The target was a DUF3304 domain-containing protein from Klebsiella.

Target sequence: DGMSGADLNLYNHGPDAIVSVQANGYGGPGANSSGGGGGFCCVMVPDVWRPGLTAKITWTSDPNAWIDPKHIPDDHASHYQRHGPITVPIERWEKGQGCGFDVHIFPCDKVRIVRSCIPPGQPGYPVPQSPPDWKQRAQKILIK

Starting minibinder sequence: SEDDDEIYFFNMDEDASDEMKEIFKKYLSKMTREQIREFNELFQKVMSNPKLRKEFLREFEKSKSPKGLFELLKKLLAKQ

The predicted pose of the binder on its target:
Amino acid sequence: DGMSGADLNLYNHGPDAIVSVQANGYGGPGANSSGGGGGFCCVMVPDVWRPGLTAKITWTSDPNAWIDPKHIPDDHASHYQRHGPITVPIERWEKGQGCGFDVHIFPCDKVRIVRSCIPPGQPGYPVPQSPPDWKQRAQKILIK
Amino acid sequence: SEDDDEIYFFNMDEDASDEMKEIFKKYLSKMTREQIREFNELFQKVMSNPKLRKEFLREFEKSKSPKGLFELLKKLLAKQ
């Protein structure tokens, strides 16, 4: 019966910047490598989880924007990479934890969607925080 | 099931202050599923029209209140 309003948050666990993400065709935020947390208002999600809750996720990455904005190639937008669509289950959340709508994108086109009233990086959050070296991998030409 | 109306997106991100987004989110959370479906149809039509979107946001920001948003959407669409 009930639905709750939430922010769509994007968390990028990969080395390339994400220029944009879409869920069910609706646009969301971008995120630099190992970045995220900017909310996108608003998504309405059922208060009660059930099997079959999914969202179709597409995103565009930019492998060239991660290191030095002063050395962006003239054709860098032609190198944007499109990903998806993939249908991603919305993972079961505990009753009372239906805050947020957190899209986590990992290397090799792996995507998780979780809801939690616990912020990322704190105990009980369903997705582990990215290792610190992911930020250094945004400068992957310099990390050897 | 292939039920696309299980999750609804109401894009306010580029157009509204953080304060107005919170007001909007709380308002949406008080709606029944039937109300959300009707609101979604109206909202998407208004927000896809640049002129109507601008007027909607101006009125919402001016009122700083969710009261009458349903009626505002209907009013704006009737002016087309």

No experiment stands behind these structures or binding outcomes; all are predictions.

The first mutant was Ser1Tyr+Met12Phe. The binder's Ser1 had grazed the target's Gly52, while Met12 made a main-chain hydrogen bond with the target's Cys41. In our computational screen, the pair was predicted to weaken binding. Phe12 kept that bond and Tyr1 found no lasting partner, so the contacts did not explain the loss. The starting design remained the parent sequence.

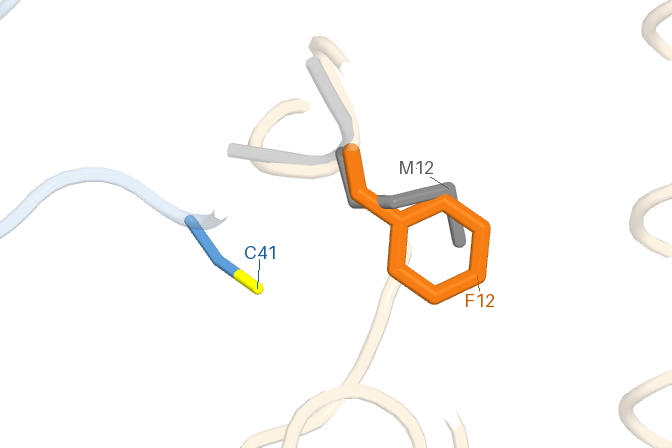
Met12Phe beside Cys41, with the old side chain gray, the new one orange and target residues blue. Each close-up shows one of several predicted models, with close polar atoms joined by dashes; the discussion ignores those that don't recur across predictions.

Next came Phe10Gly+Leu28Ala. Both original side chains lay against the target's Met44, and Phe10, on the binder's strand, also paired its backbone with the target's Cys42. Per the run, the swaps appeared to compromise binding severely. No reliable complex emerged, probably because they stripped the hydrophobic cover from Met44, though glycine may also have destabilized the strand.

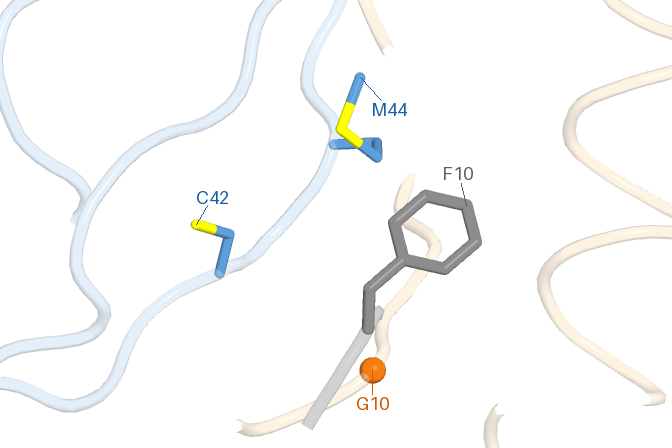
Phe10Gly with the target's Cys42 and Met44.

Met12Leu+Ser29Ala revisited the residue paired with the target's Cys41 and removed a helix serine that touched the target's Ser4 and hydrogen-bonded to its Gly5 backbone. Once these were introduced, the predicted interaction persisted essentially unaltered. Leu12 retained the pairing, while Ala29 only brushed the target's Met3 and Met44. The serine's bond seemed dispensable.

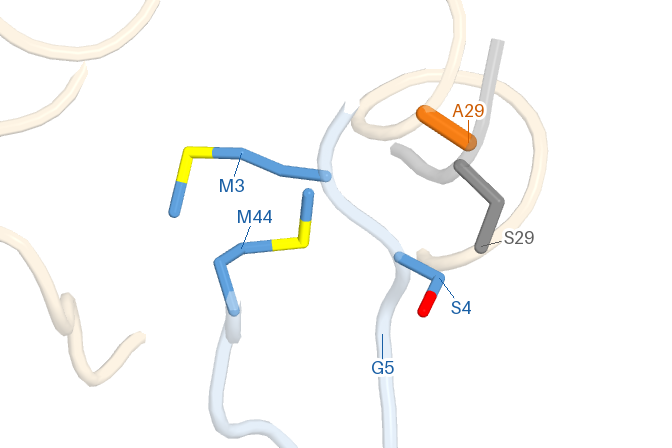
Ser29Ala with the target's Met3, Ser4, Gly5 and Met44.

The binder was then altered by Met12Leu alone, at the same backbone link to the target's Cys41. Its modelled grip stayed about as it was. The link survived, as one would expect of a bond made by main-chain atoms. The parent sequence kept its methionine.

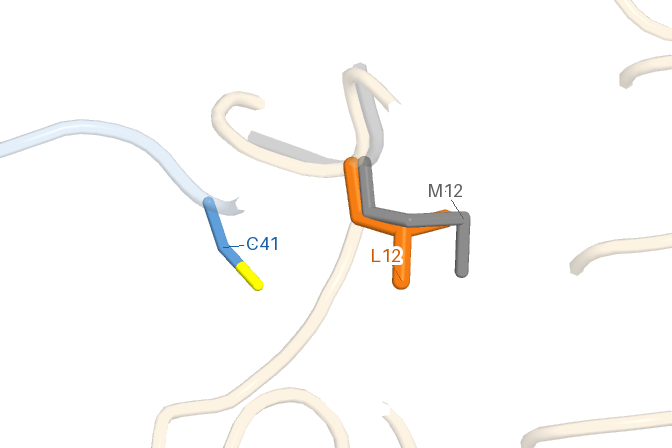
Met12Leu next to the target's Cys41.

Tyr8Arg+Arg33Lys replaced two neighbors of the target's Met3. Tyr8 had also paired its backbone with the target's Met44, and Arg33 sat near the like-charged target Arg50. The screen predicted much weaker binding, and the binder could not be placed with confidence. Trading an aromatic ring for a charge beside methionine was the likelier cause, since lysine at 33 was conservative.

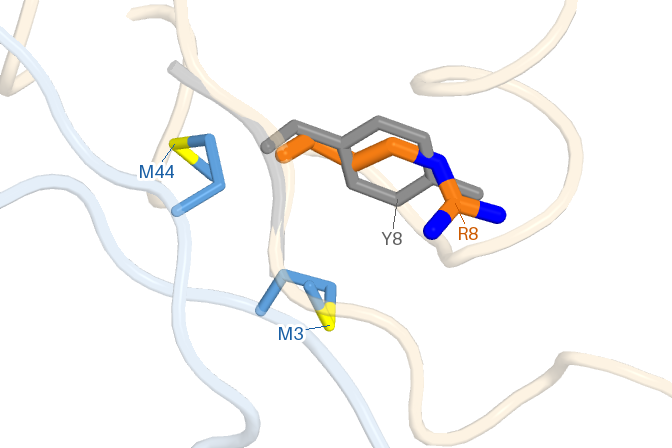
Tyr8Arg with the target's Met3 and Met44.

In Phe10Val+Asp13Arg, the ring against the target's Met44 shrank, and an aspartate resting on the target's Phe40 reversed its charge. Predicted binding suffered badly, leaving no trustworthy pose. Valine suits a strand but may have been too short to cover Met44; the arginine could also have contributed.

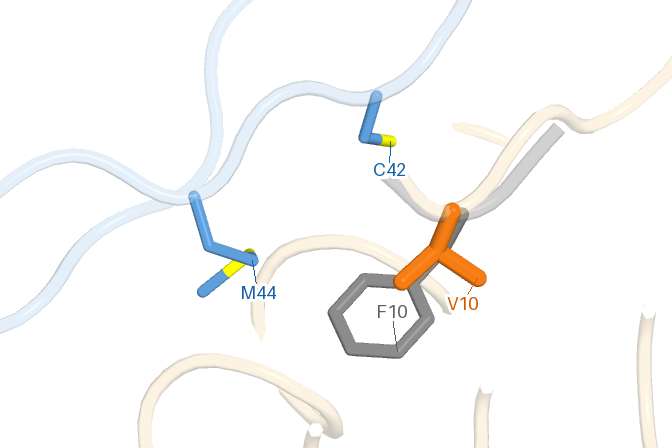
Phe10Val with the target's Cys42 and Met44.

Leu28Asn put a polar amide where the binder's first helix leaned on the target's Met44. With it in place, the computed interaction weakened. Asn28 left Met44 and merely skimmed the target's Met3 and Asp47, and the binder's Ser29 lost its hydrogen bond. This single swap suggested that position 28 needed a sizeable nonpolar side chain.

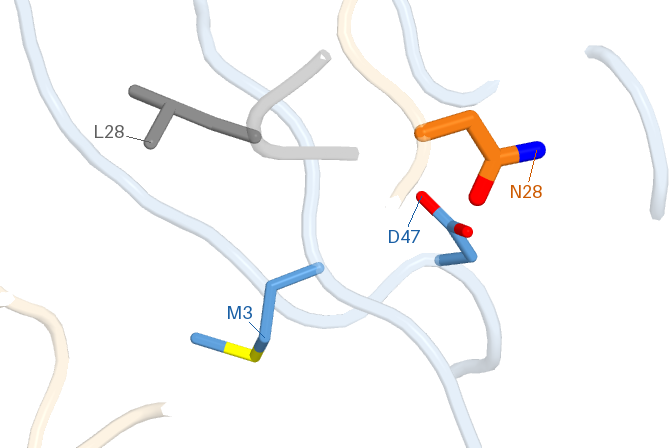
Leu28Asn with the target's Met3 and Asp47, the old binder superimposed on the new pose.

The binder was next altered by Phe9Tyr+Leu28His. Leu28 had covered the target's Met44, and Phe9 had sat among the target's Leu8, Ala23, Asn24, Tyr26 and Val43. The modelled grip loosened greatly. His28 still reached Met44, but Tyr9 held on to only Tyr26 and Val43. Both swaps brought polar atoms to largely hydrophobic surfaces, and either could have been responsible.

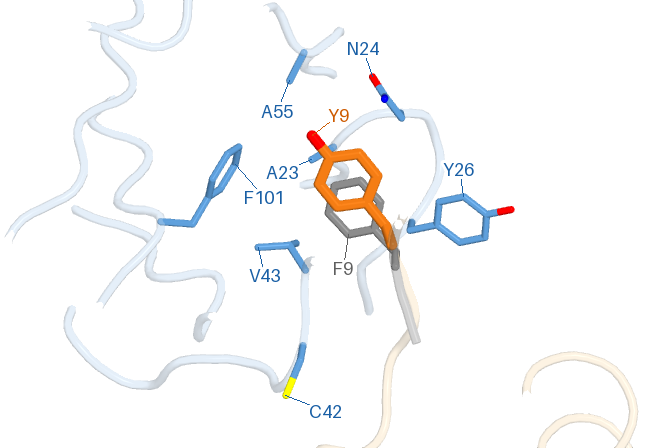
Phe9Tyr amid the target's Ala23, Asn24, Tyr26 and Val43.

Asp13Asn+Ser29Gly changed the binder's contacts with the target's Phe40 and with its Ser4 and Gly5, respectively. Our screen predicted roughly unchanged binding. Asn13 stayed on Phe40 and added a hydrogen bond to the target's Cys41 backbone, while Gly29 gave up the serine's contacts. Gain and loss may have cancelled, or neither mattered much.

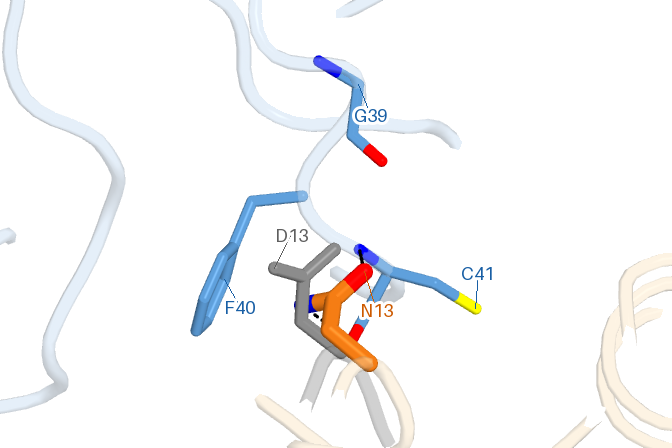
Asp13Asn with the target's Gly39, Phe40 and Cys41.

Asp13Gln+Lys21Gly again replaced the aspartate on the target's Phe40, along with a lysine lying against the target's Cys41. Per the run, the combination appeared neutral. Gln13 kept Phe40 and Gly21 hardly reached Cys41, although the binder's Phe24 now met the target's Cys42, perhaps compensating. The parent sequence was still the starting design.

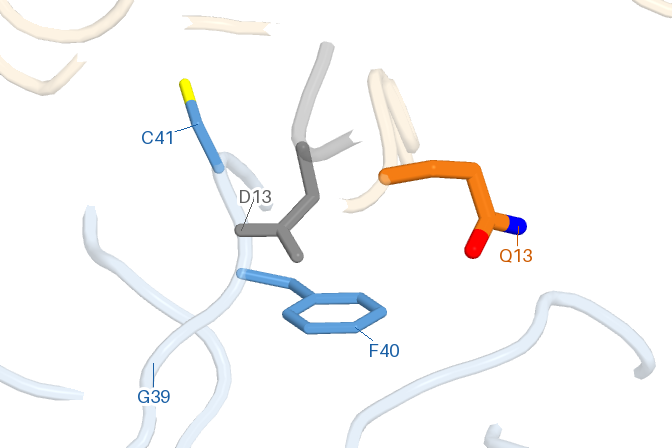
Asp13Gln near the target's Gly39, Phe40 and Cys41.

Phe9Val trimmed the ring lodged among the target's Leu8, Ala23, Asn24, Tyr26 and Val43. Once it was introduced, the predicted interaction strengthened. Val9 touched the target's Ala23, Tyr26 and Phe40. The binder's Ile7 moved from the target's Ile90 onto Asn24 and Ala55, and its Asn11 gained a hydrogen bond to the target's Gly27 backbone, though its Glu6 lost a salt bridge to the target's Arg50. A compact, β-branched side chain presumably let the strand seat better. This mutant became the parent sequence.

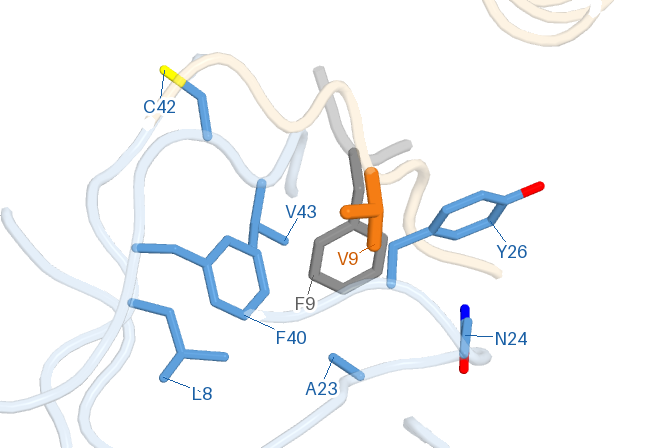
Phe9Val among the target's Ala23, Asn24, Tyr26, Phe40 and Val43.

That parent was altered by Arg33Lys, at an arginine that now hydrogen-bonded to the target's Asp1 backbone and touched its Met3 and Pro46. The computed grip was about the same. Lys33 kept only Met3 and lay near the target's Arg50. Its tolerance here pointed to Tyr8Arg as the trouble in the earlier pair, although the background differed.

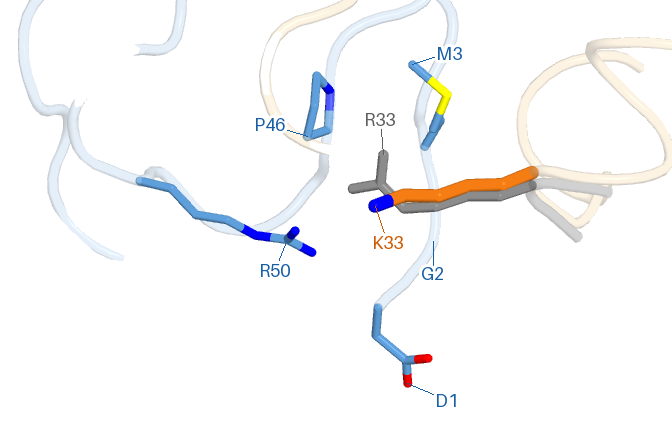
Arg33Lys with the target's Asp1, Met3, Pro46 and Arg50.

Asp5Asn+Arg33Asp removed a salt bridge from the binder's Asp5 to the target's Arg50 and reversed the charge beside the target's Asp1, Met3 and Pro46. The screen predicted weaker binding. Asn5 had no persistent contact, and Asp33 sat close to the target's Asp1. Repulsion between those acids was a plausible cause, though the lost bridge could have shared the blame.

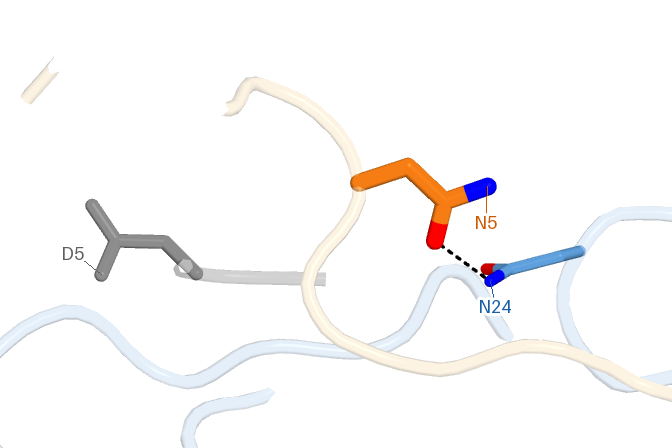
Asp5Asn and the target's Asn24, with the old binder overlaid on the new pose.

Ile7Leu+Val9Gln changed two residues on the same face of the binder. Ile7 had nestled among the target's Asn24, Val43, Val45, Ala55 and Phe101, and Val9 against its Ala23, Tyr26 and Phe40. The swaps appeared to compromise predicted binding drastically, with no credible docked arrangement. Burying a polar glutamine was probably costly, but leucine's different branching may also have fitted poorly.

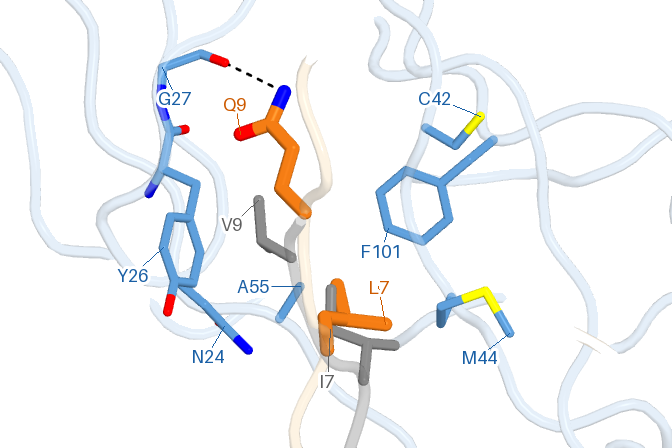
Ile7Leu+Val9Gln with target residues including Asn24, Tyr26, Ala55 and Phe101.

Ile36Leu+Gln44Asn lay in the binder's second helix, where Ile36 touched the target's Met3 and Gln44 its Tyr26. With both introduced, the modelled interaction strengthened. Leu36 reached the target's Met44 as well as Met3, and Asn44 stayed on Tyr26. Better coverage of the methionines may have helped, but neither swap was tested alone. Both entered the parent sequence.

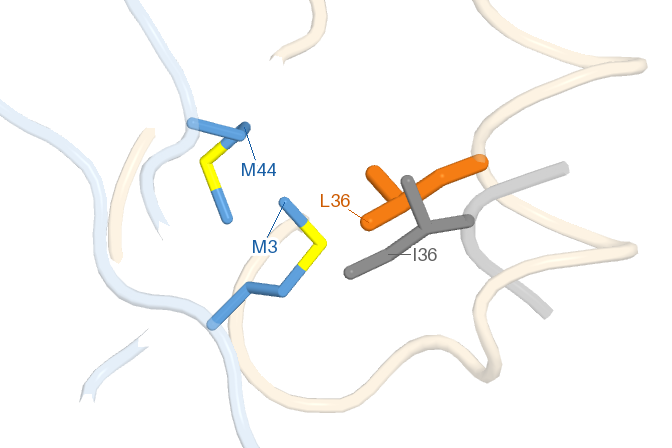
Ile36Leu with the target's Met3 and Met44.

The binder was then altered by Asp5Asn+Asn40Glu, at positions that had no steady contact with the target in this parent. Its predicted grip tightened. Glu40 settled against the target's Tyr26, while Asn5 grazed its Asn24 and Thr54. The longer glutamate plausibly offered the ring extra surface, though the credit could not be divided. This became the parent sequence.

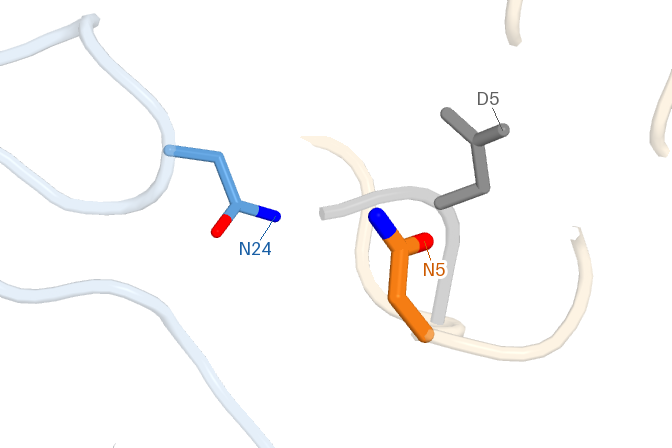
Asp5Asn by the target's Asn24, the old binder superimposed on the new pose.

Asp4Gly removed a loop side chain that only just reached the target's Arg50. Our screen predicted essentially unchanged binding. Gly4 brushed the target's Leu53 instead, suggesting that this peripheral residue contributed little, and the swap was not kept.

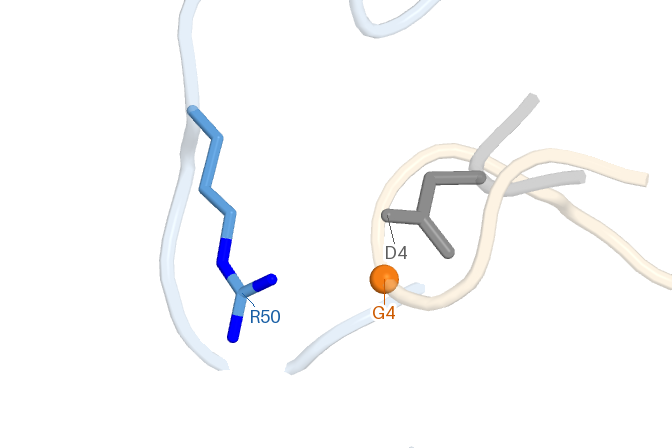
Asp4Gly near the target's Arg50.

Ile7Val+Gln80Leu shortened the isoleucine among the target's Asn24, Val43, Val45, Ala55 and Phe101 and replaced a terminal residue with no regular partner. Per the run, the pair appeared neutral. Val7 lost Ala55 and Phe101 but kept both valines and made a backbone hydrogen bond to Asn24, while Leu80 stayed unengaged. The binder's Val9 gained the target's Val43, possibly offsetting the loss.

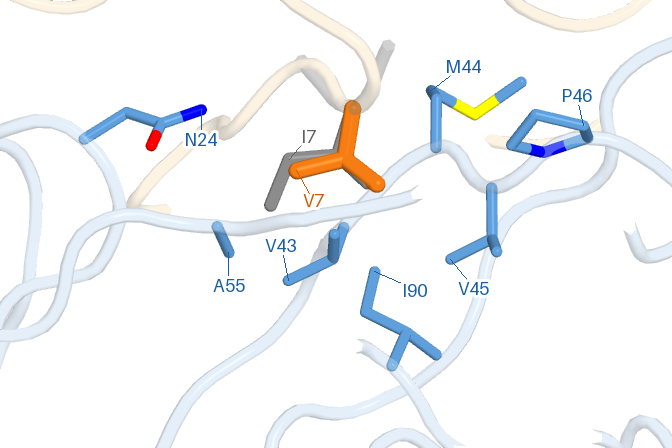
Ile7Val with the target's Asn24, Val43, Val45 and Ala55.

Ile7Val+Pro50Glu combined the same shortening in that pocket with a swap in the binder's third helix, where Pro50 had no stable target contact. Once they were introduced, the computed interaction persisted much as before. Val7 repeated its contacts and Glu50 found none, so valine again seemed an adequate substitute without advantage. The parent sequence stood.

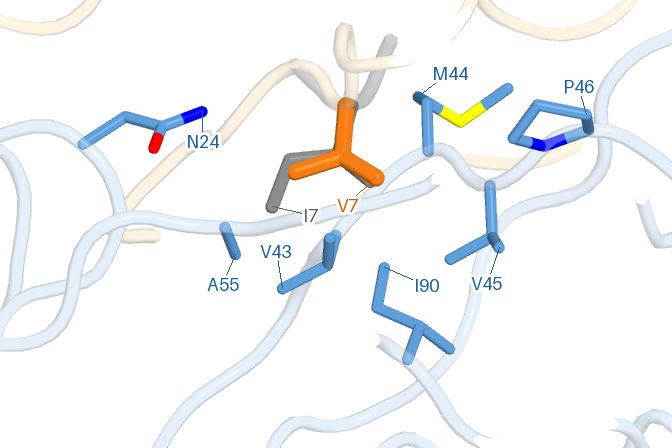
Ile7Val among the target's Asn24, Val43, Val45, Ala55 and Ile90.

The best design therefore carried Asp5Asn+Phe9Val+Ile36Leu+Asn40Glu+Gln44Asn. It was predicted to bind far better than the start, through a confidently modelled interface.

Final sequence: SEDDNEIYVFNMDEDASDEMKEIFKKYLSKMTREQLREFEELFNKVMSNPKLRKEFLREFEKSKSPKGLFELLKKLLAKQ

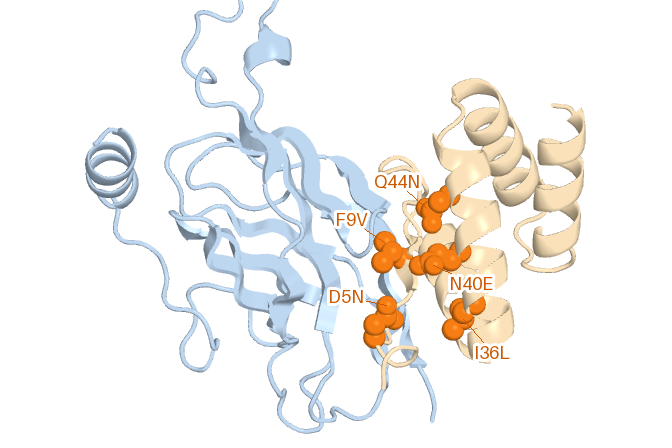
The final complex, with the target pale blue, the binder pale orange and side chains differing from the start as orange spheres.

The predictions favored a binder that laid a strand along the target's Cys41 to Met44, pairing through the backbones of binder residues 8, 10 and 12. On one face, they favored nonpolar, β-branched side chains: isoleucine or valine at 7 against the target's Val43 and Val45, and valine rather than an aromatic ring at 9. On the other, the target's Met3 and Met44 were best covered by the binder's Tyr8, Phe10, Leu28 and Leu36. The binder's Glu40 and Asn44 flanked the target's Tyr26, and its Lys25 kept a salt bridge to the target's Asp7, though that was never tested.

Binder positions 4, 13, 21 and 29 accepted small or neutral replacements, 12 accepted leucine, and 33 accepted lysine. The models argued against a polar residue at 28 and, less directly because the swaps came in pairs, against shrinking Phe10, placing charge at 8 or a polar group at 9, and putting an acid at 33 beside the target's Asp1.